# Interface chemistry of a minibinder designed against a Mut7-C RNAse domain

A tryptophan set in a loop marked the binding site on the target, a Mut7-C RNAse domain-containing protein from Pseudomonadota. With a proline, a leucine and neighboring valines it formed a hydrophobic patch, next to a more polar surface rich in arginine. All structures and binding effects described here were predicted by computation, and none was measured experimentally.

Target sequence: MKLLCDAMLKGLARWLRAAGYDTELPRPDESDRDIIERARHEGRWLVTRDRKLLEFRHADETVRHLQANSLDDCVVELSARLSIDWQYRPFSRCLLCNRPLEPVPEARREAVPVDVRDQALWQCPACGRLYWEGSHVRRMRHRLEDFTRKIRG

Starting minibinder sequence: QSKEDIFEFLLMSVSNVALIEIENLDLKKLIKENPEDFDEIKKLAKKHGIDYEEVLKKFKKEMEEELKKQ

Predicted starting complex, target first:
Amino acid sequence: MKLLCDAMLKGLARWLRAAGYDTELPRPDESDRDIIERARHEGRWLVTRDRKLLEFRHADETVRHLQANSLDDCVVELSARLSIDWQYRPFSRCLLCNRPLEPVPEARREAVPVDVRDQALWQCPACGRLYWEGSHVRRMRHRLEDFTRKIRG
Amino acid sequence: QSKEDIFEFLLMSVSNVALIEIENLDLKKLIKENPEDFDEIKKLAKKHGIDYEEVLKKFKKEMEEELKKQ
Repeated sequence: MKLLCDAMLKGLARWLRAAGYDTELPRPDESDRDIIERARHEGRWLVTRDRKLLEFRHADETVRHLQANSLDDCVVELSARLSIDWQYRPFSRCLLCNRPLEPVPEARREAVPVDVRDQALWQCPACGRLYWEGSHVRRMRHRLEDFTRKIRG
Repeated sequence: QSKEDIFEFLLMSVSNVALIEIENLDLKKLIKENPEDFDEIKKLAKKHGIDYEEVLKKFKKEMEEELKKQ
């Protein structure tokens, strides 16, 4: 499953990426028509809060409109419409770049504090952001578990 | 591992806590809402002789520079 979230849903998109889903955002100069056509071309569900996107041709095949305003309500509403596993492949993708993460090269591992060096270290091949099992990642893993519990009831 | 390398790691750690709260980022609010994350960053800075407040100051400057590009 691949997704494209509109600009009003950047937070949701990052959590979908945290769960391991290929989730794109609009490019700066894309029109509504461009966004829908890209979503169709790339086989993506277009997730949006903009009701106007439902008026485009073939919107029923491509667009999923969310009424929710909060992240938690978006998670529940989206999960009712798509089969999302919020623990699919946690932390397998860069939250900013949507690129699959890769192991950190040995030379970069030497620049990391010794306190952190001996664990699994991952990096984004595009922006270089480092991922490791710190308190931030542990809290985000727990929140992905909370999303799973929330959609089950 | 140099002090500069550790400083850059700590700066990235702060940035990682901020990943999901891009809009209207307020550093004081970020710290208040994520106390365990910032306690961990602060302890690591102290252990390695890095000035934690300089890490926060650098992060705030970089965020302000990103906002000016809009």

In the 70-residue starting design, the first helix laid Phe9 and Ser13 against that tryptophan, target Trp132, while the third helix made polar contacts with target residues including Asp115, Ser135 and Arg139. A script chose the mutations. Each candidate was built from and compared with the template, meaning the best design up to that point.

## The Trp132 patch and the adjoining strand

F9M decreased predicted affinity, and the starting design remained the template. The ring of binder Phe9 had contacted target Val112, Pro113, Val116, Leu130 and Trp132, whereas methionine no longer reached either valine. A narrow, flexible side chain probably filled this broad patch less well than an aromatic ring.

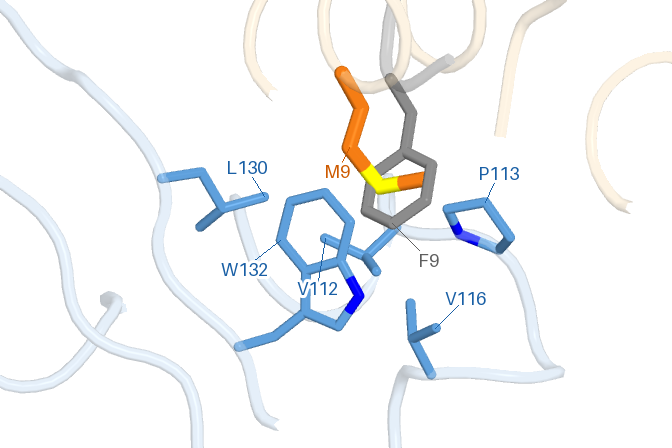
F9M with target Val112, Pro113, Val116, Leu130 and Trp132, showing the old side chain in gray, the new one in orange and target residues in blue. The close-ups each come from a single predicted structure, whose polar contacts are dashed; the description keeps to bonds found in a majority of the models.

M12N+S13A ranked higher and became the template. Binder Met12 had rested against target Arg129 and Leu130; Asn12 gave up the arginine but stayed against Leu130 and hydrogen-bonded to its backbone. Binder Ala13 touched target Trp132, as serine had. A short amide suits an exposed strand backbone, and a methyl group suits an aromatic face, so either mutation may have contributed.

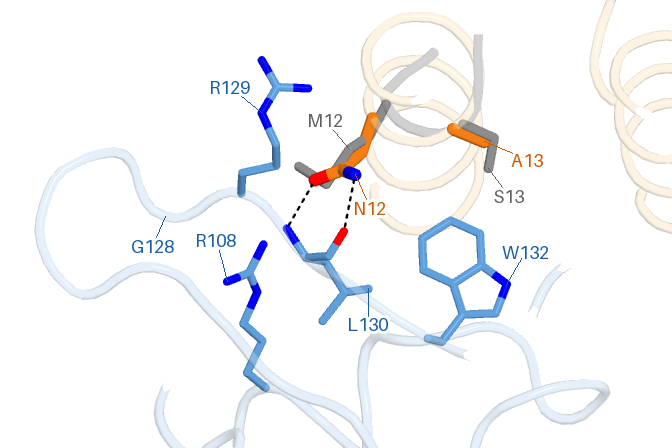
M12N+S13A beside target Arg129, Leu130 and Trp132.

With N12Q+H48F, predicted binding was reduced, and neither mutation was kept. Binder Gln12 preserved the hydrogen bond to the target Leu130 backbone but no longer fitted closely against that residue. Binder Phe48 met target Pro113 but could not reproduce the histidine's hydrogen bond to target Asp115. The cost could have come from the longer amide, the missing polar group or both.

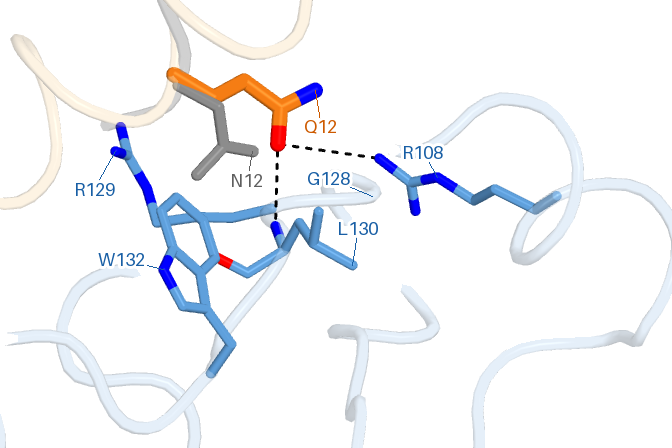
N12Q near target Gly128, Arg129, Leu130 and Trp132.

I6R+I22V left predicted binding essentially unchanged, so the template stood. Binder Ile6 had lain against target Pro113, while Arg6 found no lasting partner. At binder position 22, the contacts shifted from target Lys10 and Gly11 to Gly11 and Arg14. Elsewhere, binder Gln1 lost its hydrogen bonds and binder Glu40 gained a salt bridge to target Arg138, so losses and gains may have offset each other.

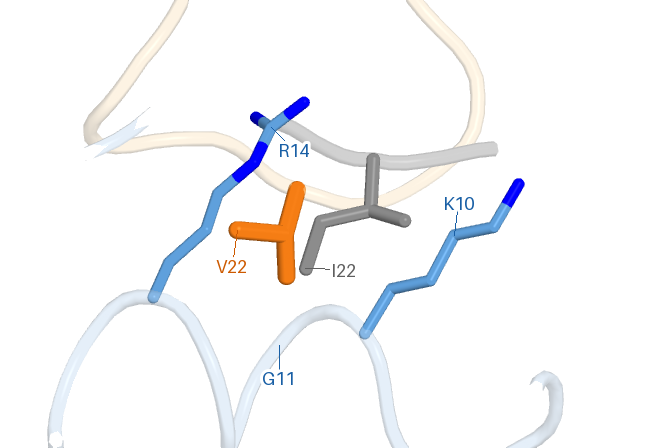
I22V with target Lys10, Gly11 and Arg14.

N16R+E21K ranked far lower and was discarded. Binder Asn16 had hydrogen-bonded with target Arg129, His136 and the Leu130 backbone, whereas binder Glu21 had only grazed target Arg14. The candidate could not be placed reliably on the target, leaving its contacts unknown. Arginine may have been too large for the asparagine's niche, and both mutations added positive charge near an already basic surface.

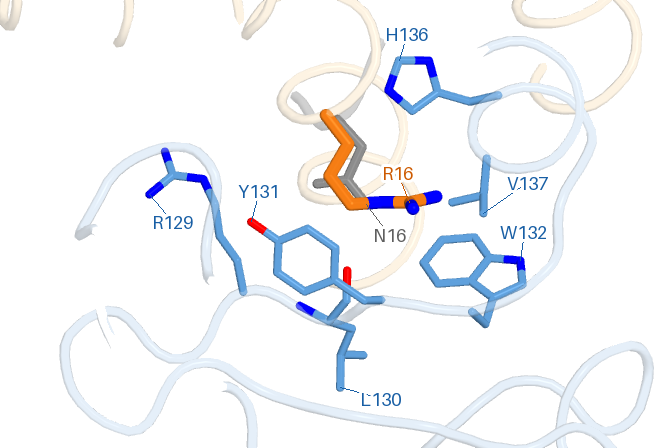
N16R among target Arg129, Leu130, Tyr131, Trp132 and His136.

## The Arg139 helix and the Asp115 loop

Predicted affinity rose with N34Y+H48Y, and both tyrosines entered the template. Binder Tyr34 leaned against target Arg139, to which asparagine had hydrogen-bonded. Binder Tyr48 retained the histidine's hydrogen bond to target Asp115, added one to the Val114 backbone and contacted Pro113, while binder Gln1 lost its hold on those last two residues. Tyrosine thus offered the ring contact seen with Phe48 together with a polar group, although its effect was not separated from that of Tyr34.

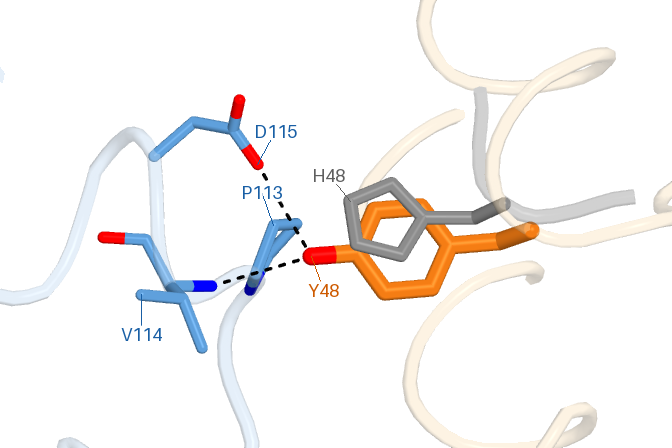
H48Y beside target Pro113, Val114 and Asp115.

I20E was computed to be favorable and was carried forward. Binder Ile20 had made nonpolar contacts with target Trp15 and Met140. Glutamate lay along target His136 and Met140 and formed a salt bridge with Arg139. This mutation was made alone, and its benefit plausibly came from methylene groups that preserved some packing while delivering a negative charge to the arginine.

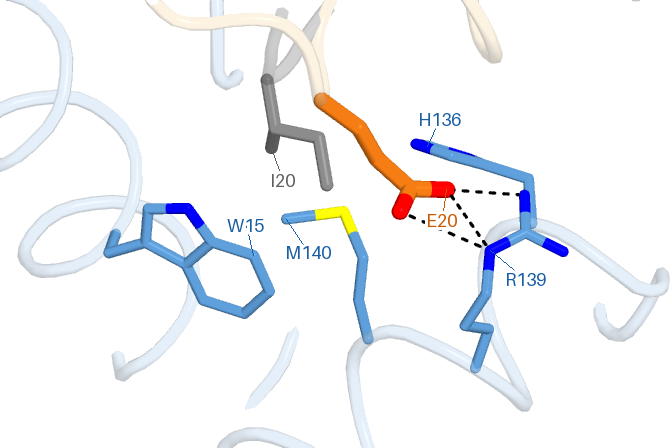
I20E with target Trp15, His136, Arg139 and Met140.

For N12F+D37Y, predicted affinity fell sharply, and the template was retained. Binder Phe12 contacted target Gly128 and Arg129 without the asparagine's bond to the Leu130 backbone. Binder Tyr37 reached target Trp132 and His136 but gave up the aspartate's salt bridge to Arg139, and the bridge from binder Glu20 disappeared as well. Added aromatic surface apparently did not compensate for these polar interactions.

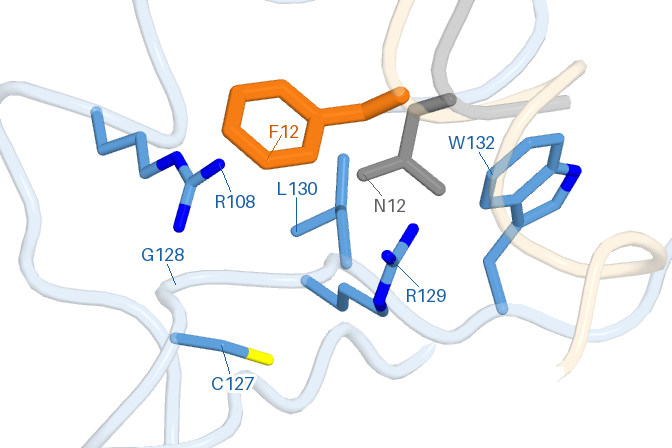
N12F near target Gly128, Arg129, Leu130 and Trp132.

## The rim and center of the interface

E4A made no appreciable difference to predicted affinity and was not adopted. Neither glutamate nor alanine at binder position 4 engaged the target consistently, as expected of a position outside the contact surface.

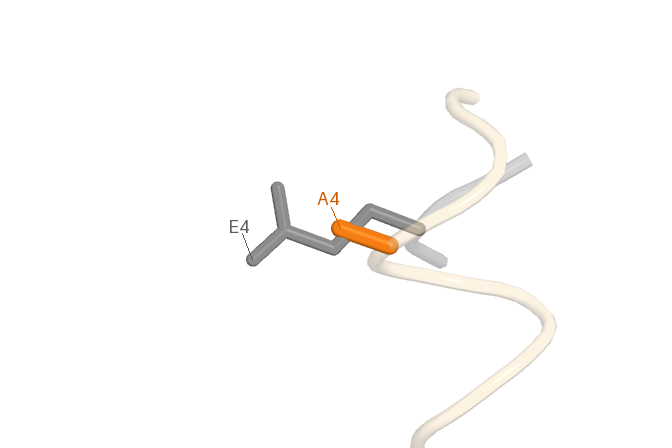
E4A on the binder, with no target residue near enough to be drawn.

D37N+Y48T was computed to be strongly unfavorable and was dropped. Binder Asn37 still hydrogen-bonded to target Arg139 but lacked the aspartate's salt bridge and its contacts with target Ser135 and His136. Binder Thr48 merely brushed target Pro113, losing the tyrosine's hydrogen bonds to Val114 and Asp115. Loss of charge at one site and of reach at the other were both plausible causes.

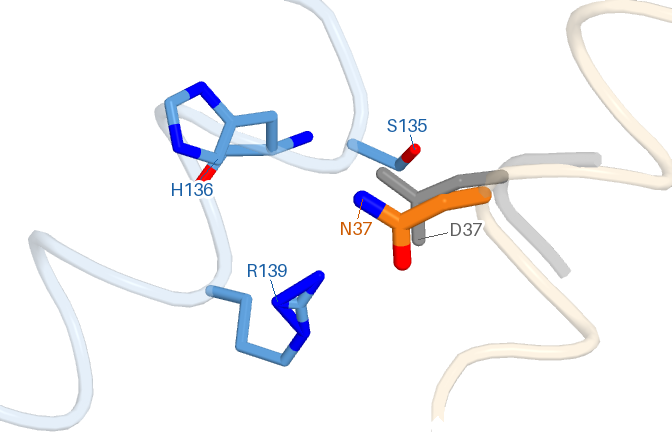
D37N beside target Ser135, His136 and Arg139.

The L19A+E21F candidate ranked lower and did not replace the template. Binder Leu19 had touched target Arg14, Leu95 and Arg129, whereas alanine made only a main-chain hydrogen bond to Arg14. Binder Phe21 lost the main-chain bond from Glu21 to target Arg14 and made no stable contact in return. The shortened side chain, the removal of an acid near that arginine or both may have been responsible.

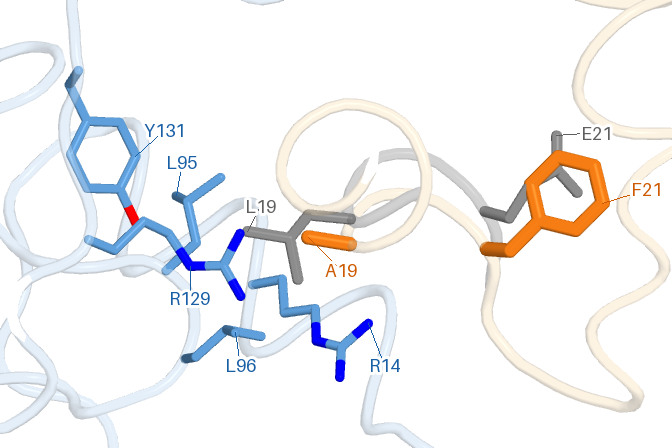
L19A+E21F with target Arg14, Leu95, Leu96 and Arg129.

F9L+L44I produced a large decrease in predicted affinity and was rejected. Of the patch covered by binder Phe9, leucine reached only target Trp132. Binder Ile44 lost the contact between Leu44 and target Pro113 and only skimmed target Val116. The result agreed with F9M in suggesting that the patch needed a broad ring, though position 44 may have shared in the loss.

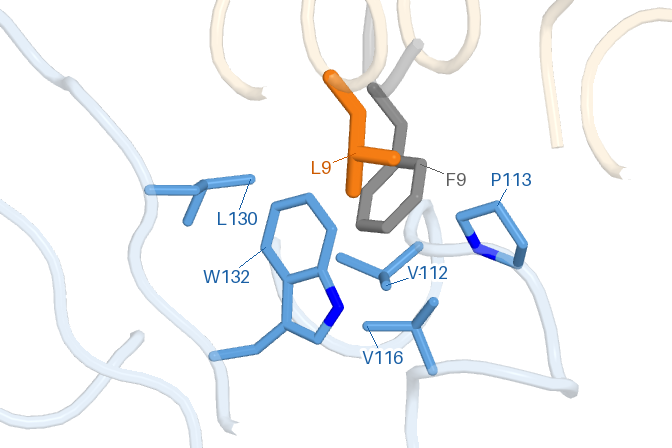
F9L among target Val112, Pro113, Val116, Leu130 and Trp132.

Q1M+I22V ranked about level with the template, which stayed in place. Binder Met1 kept the glutamine's contact with target Ala111 and exchanged its hydrogen bond to Arg117 for nonpolar contacts with Val112 and Pro113, seemingly an even trade. Binder Val22 touched target Gly11 just as isoleucine had.

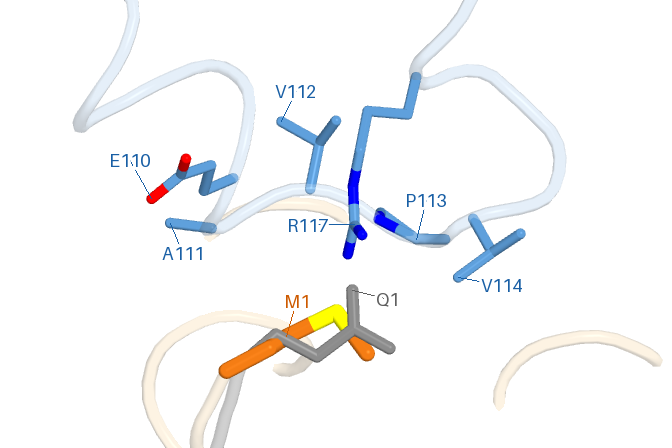
Q1M near target Ala111, Val112, Pro113 and Arg117.

With Q1E+E40L, predicted binding was effectively unchanged, and the pair was not retained. Binder Glu1 stayed against target Ala111 and turned the hydrogen bond with Arg117 into a salt bridge. Binder Leu40 lost the glutamate's hydrogen bond to target Ser135 and gained no regular partner. The effects may have cancelled, or both may have been small.

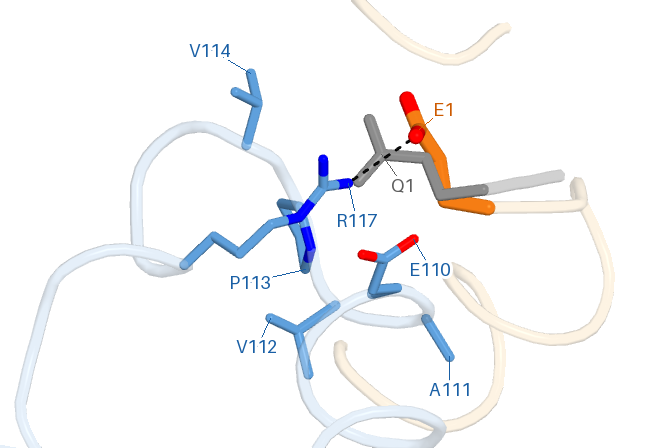
Q1E near target Glu110, Ala111 and Arg117.

## The surface around His136 and Arg129

I6L+V17W greatly reduced predicted binding and was set aside. Binder Leu6 contacted target Pro113 as isoleucine had. Binder Trp17 pressed against target His136 and Arg139, which valine had scarcely reached. However, binder Asn16 lost its bond to the target Leu130 backbone and its packing with Arg129, and binder Glu20 lost contact with target His136. The bulky indole may have disturbed its neighbors.

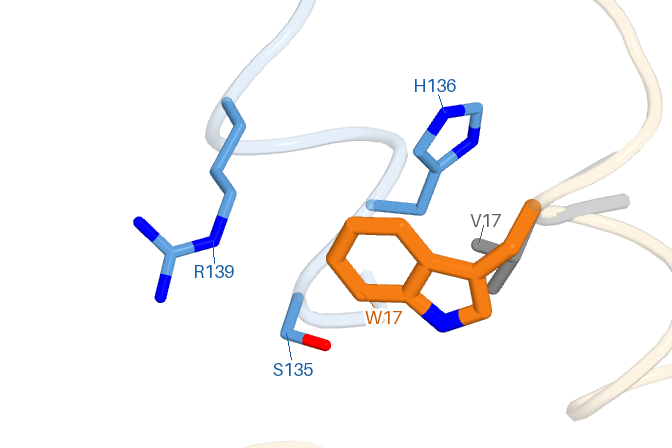
V17W with target Ser135, His136 and Arg139.

Predicted affinity decreased with I6L+E20D, leaving the template as it was. Binder Leu6 again preserved the contact with target Pro113. Binder Asp20 kept the salt bridge to target Arg139 but, being a methylene shorter than glutamate, no longer lay against His136 or Met140. This suggested that length mattered as well as charge, although an effect of I6L could not be excluded.

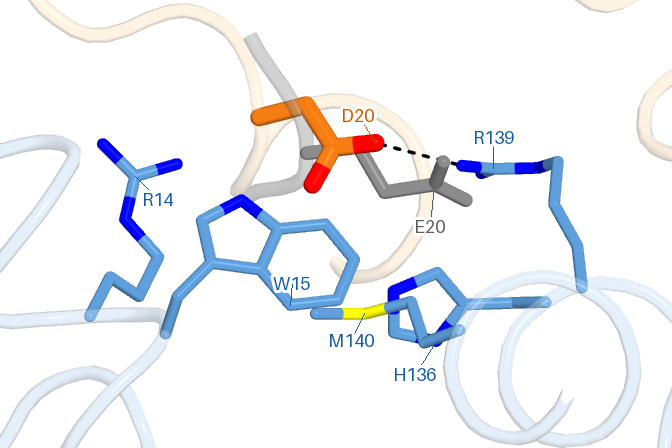
E20D among target Trp15, His136, Arg139 and Met140.

I6L+N12I was computed to be unfavorable and was not carried forward. Binder position 6 still touched target Pro113. Binder Ile12 contacted target Leu130 and Trp132 but could not make the asparagine's hydrogen bond to the strand, and binder Tyr48 lost its bond to the target Val114 backbone. Those losses offered a likely explanation, but I6L was never tested alone and its share remained unknown.

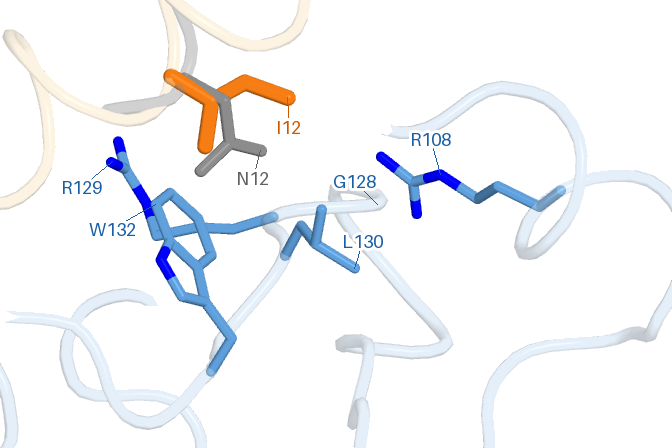
N12I beside target Arg129, Leu130 and Trp132.

L19D+K60E increased predicted affinity and became the template. Binder Asp19 gave up the leucine's contact with target Leu95 but formed a salt bridge with Arg129, stayed against target Arg14 and bonded to it through its own main chain. Binder Glu20 gained hydrogen bonds to target Trp15 and His136, while binder Ser15 lost one to Arg129. Binder position 60 made no persistent contact before or after. An acid between two arginines was the more direct explanation, though K60E may have helped by making the binder more negative overall.

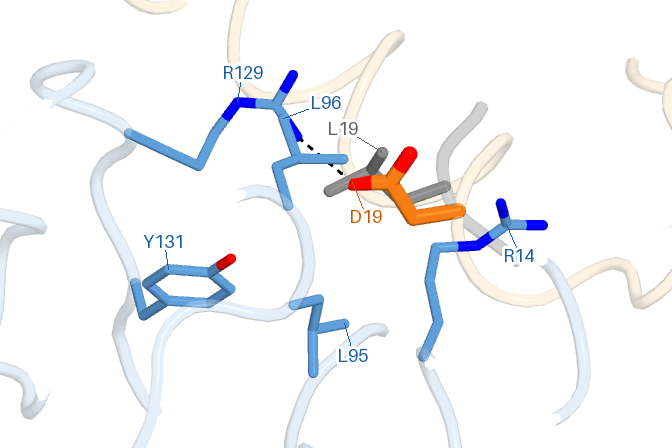
L19D with target Arg14, Leu95, Leu96 and Arg129.

## The interface as a whole

The best design carried M12N+S13A+L19D+I20E+N34Y+H48Y+K60E. It ranked far higher than the starting design, and its interface was predicted with confidence.

Final minibinder sequence: QSKEDIFEFLLNAVSNVADEEIENLDLKKLIKEYPEDFDEIKKLAKKYGIDYEEVLKKFEKEMEEELKKQ

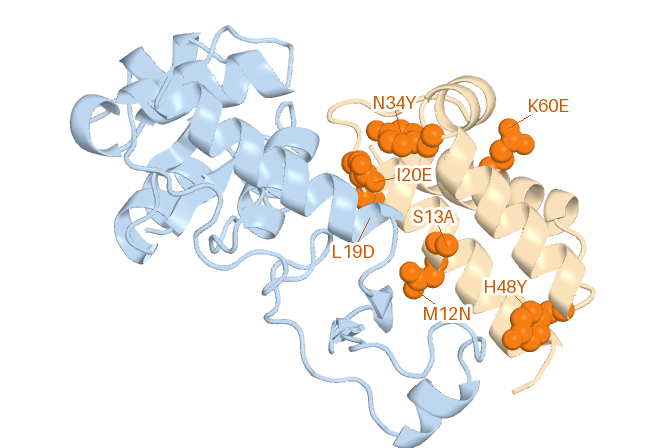
The final complex, with the target in pale blue, the binder in pale orange and side chains that differ from the start as orange spheres.

The predictions favored a binder that covered the Trp132 patch with phenylalanine at position 9, with a small residue such as alanine beside it at 13. They favored short amides, binder Asn12 and Asn16, for bonding to the target Leu130 backbone, and tyrosine at 48 for combining ring contact with hydrogen bonds along the target loop from Pro113 to Asp115. Acids suited the basic surface: binder Asp19 between target Arg14 and Arg129, and binder Glu20 and Asp37 at target Arg139, with binder Tyr34 alongside. Among these preferences, only those for Phe9 and Glu20 rested on single mutations; the rest were inferred from pairs.

Binder positions 1, 4, 22 and 40 appeared tolerant of the substitutions tried. The predictions argued against nonaromatic replacements at 9, larger or nonpolar residues at 12, added positive charge near the target's arginines, a bulky ring at 17, a shorter acid at 20, loss of the charge at 37 and loss of hydrogen-bonding reach at 48.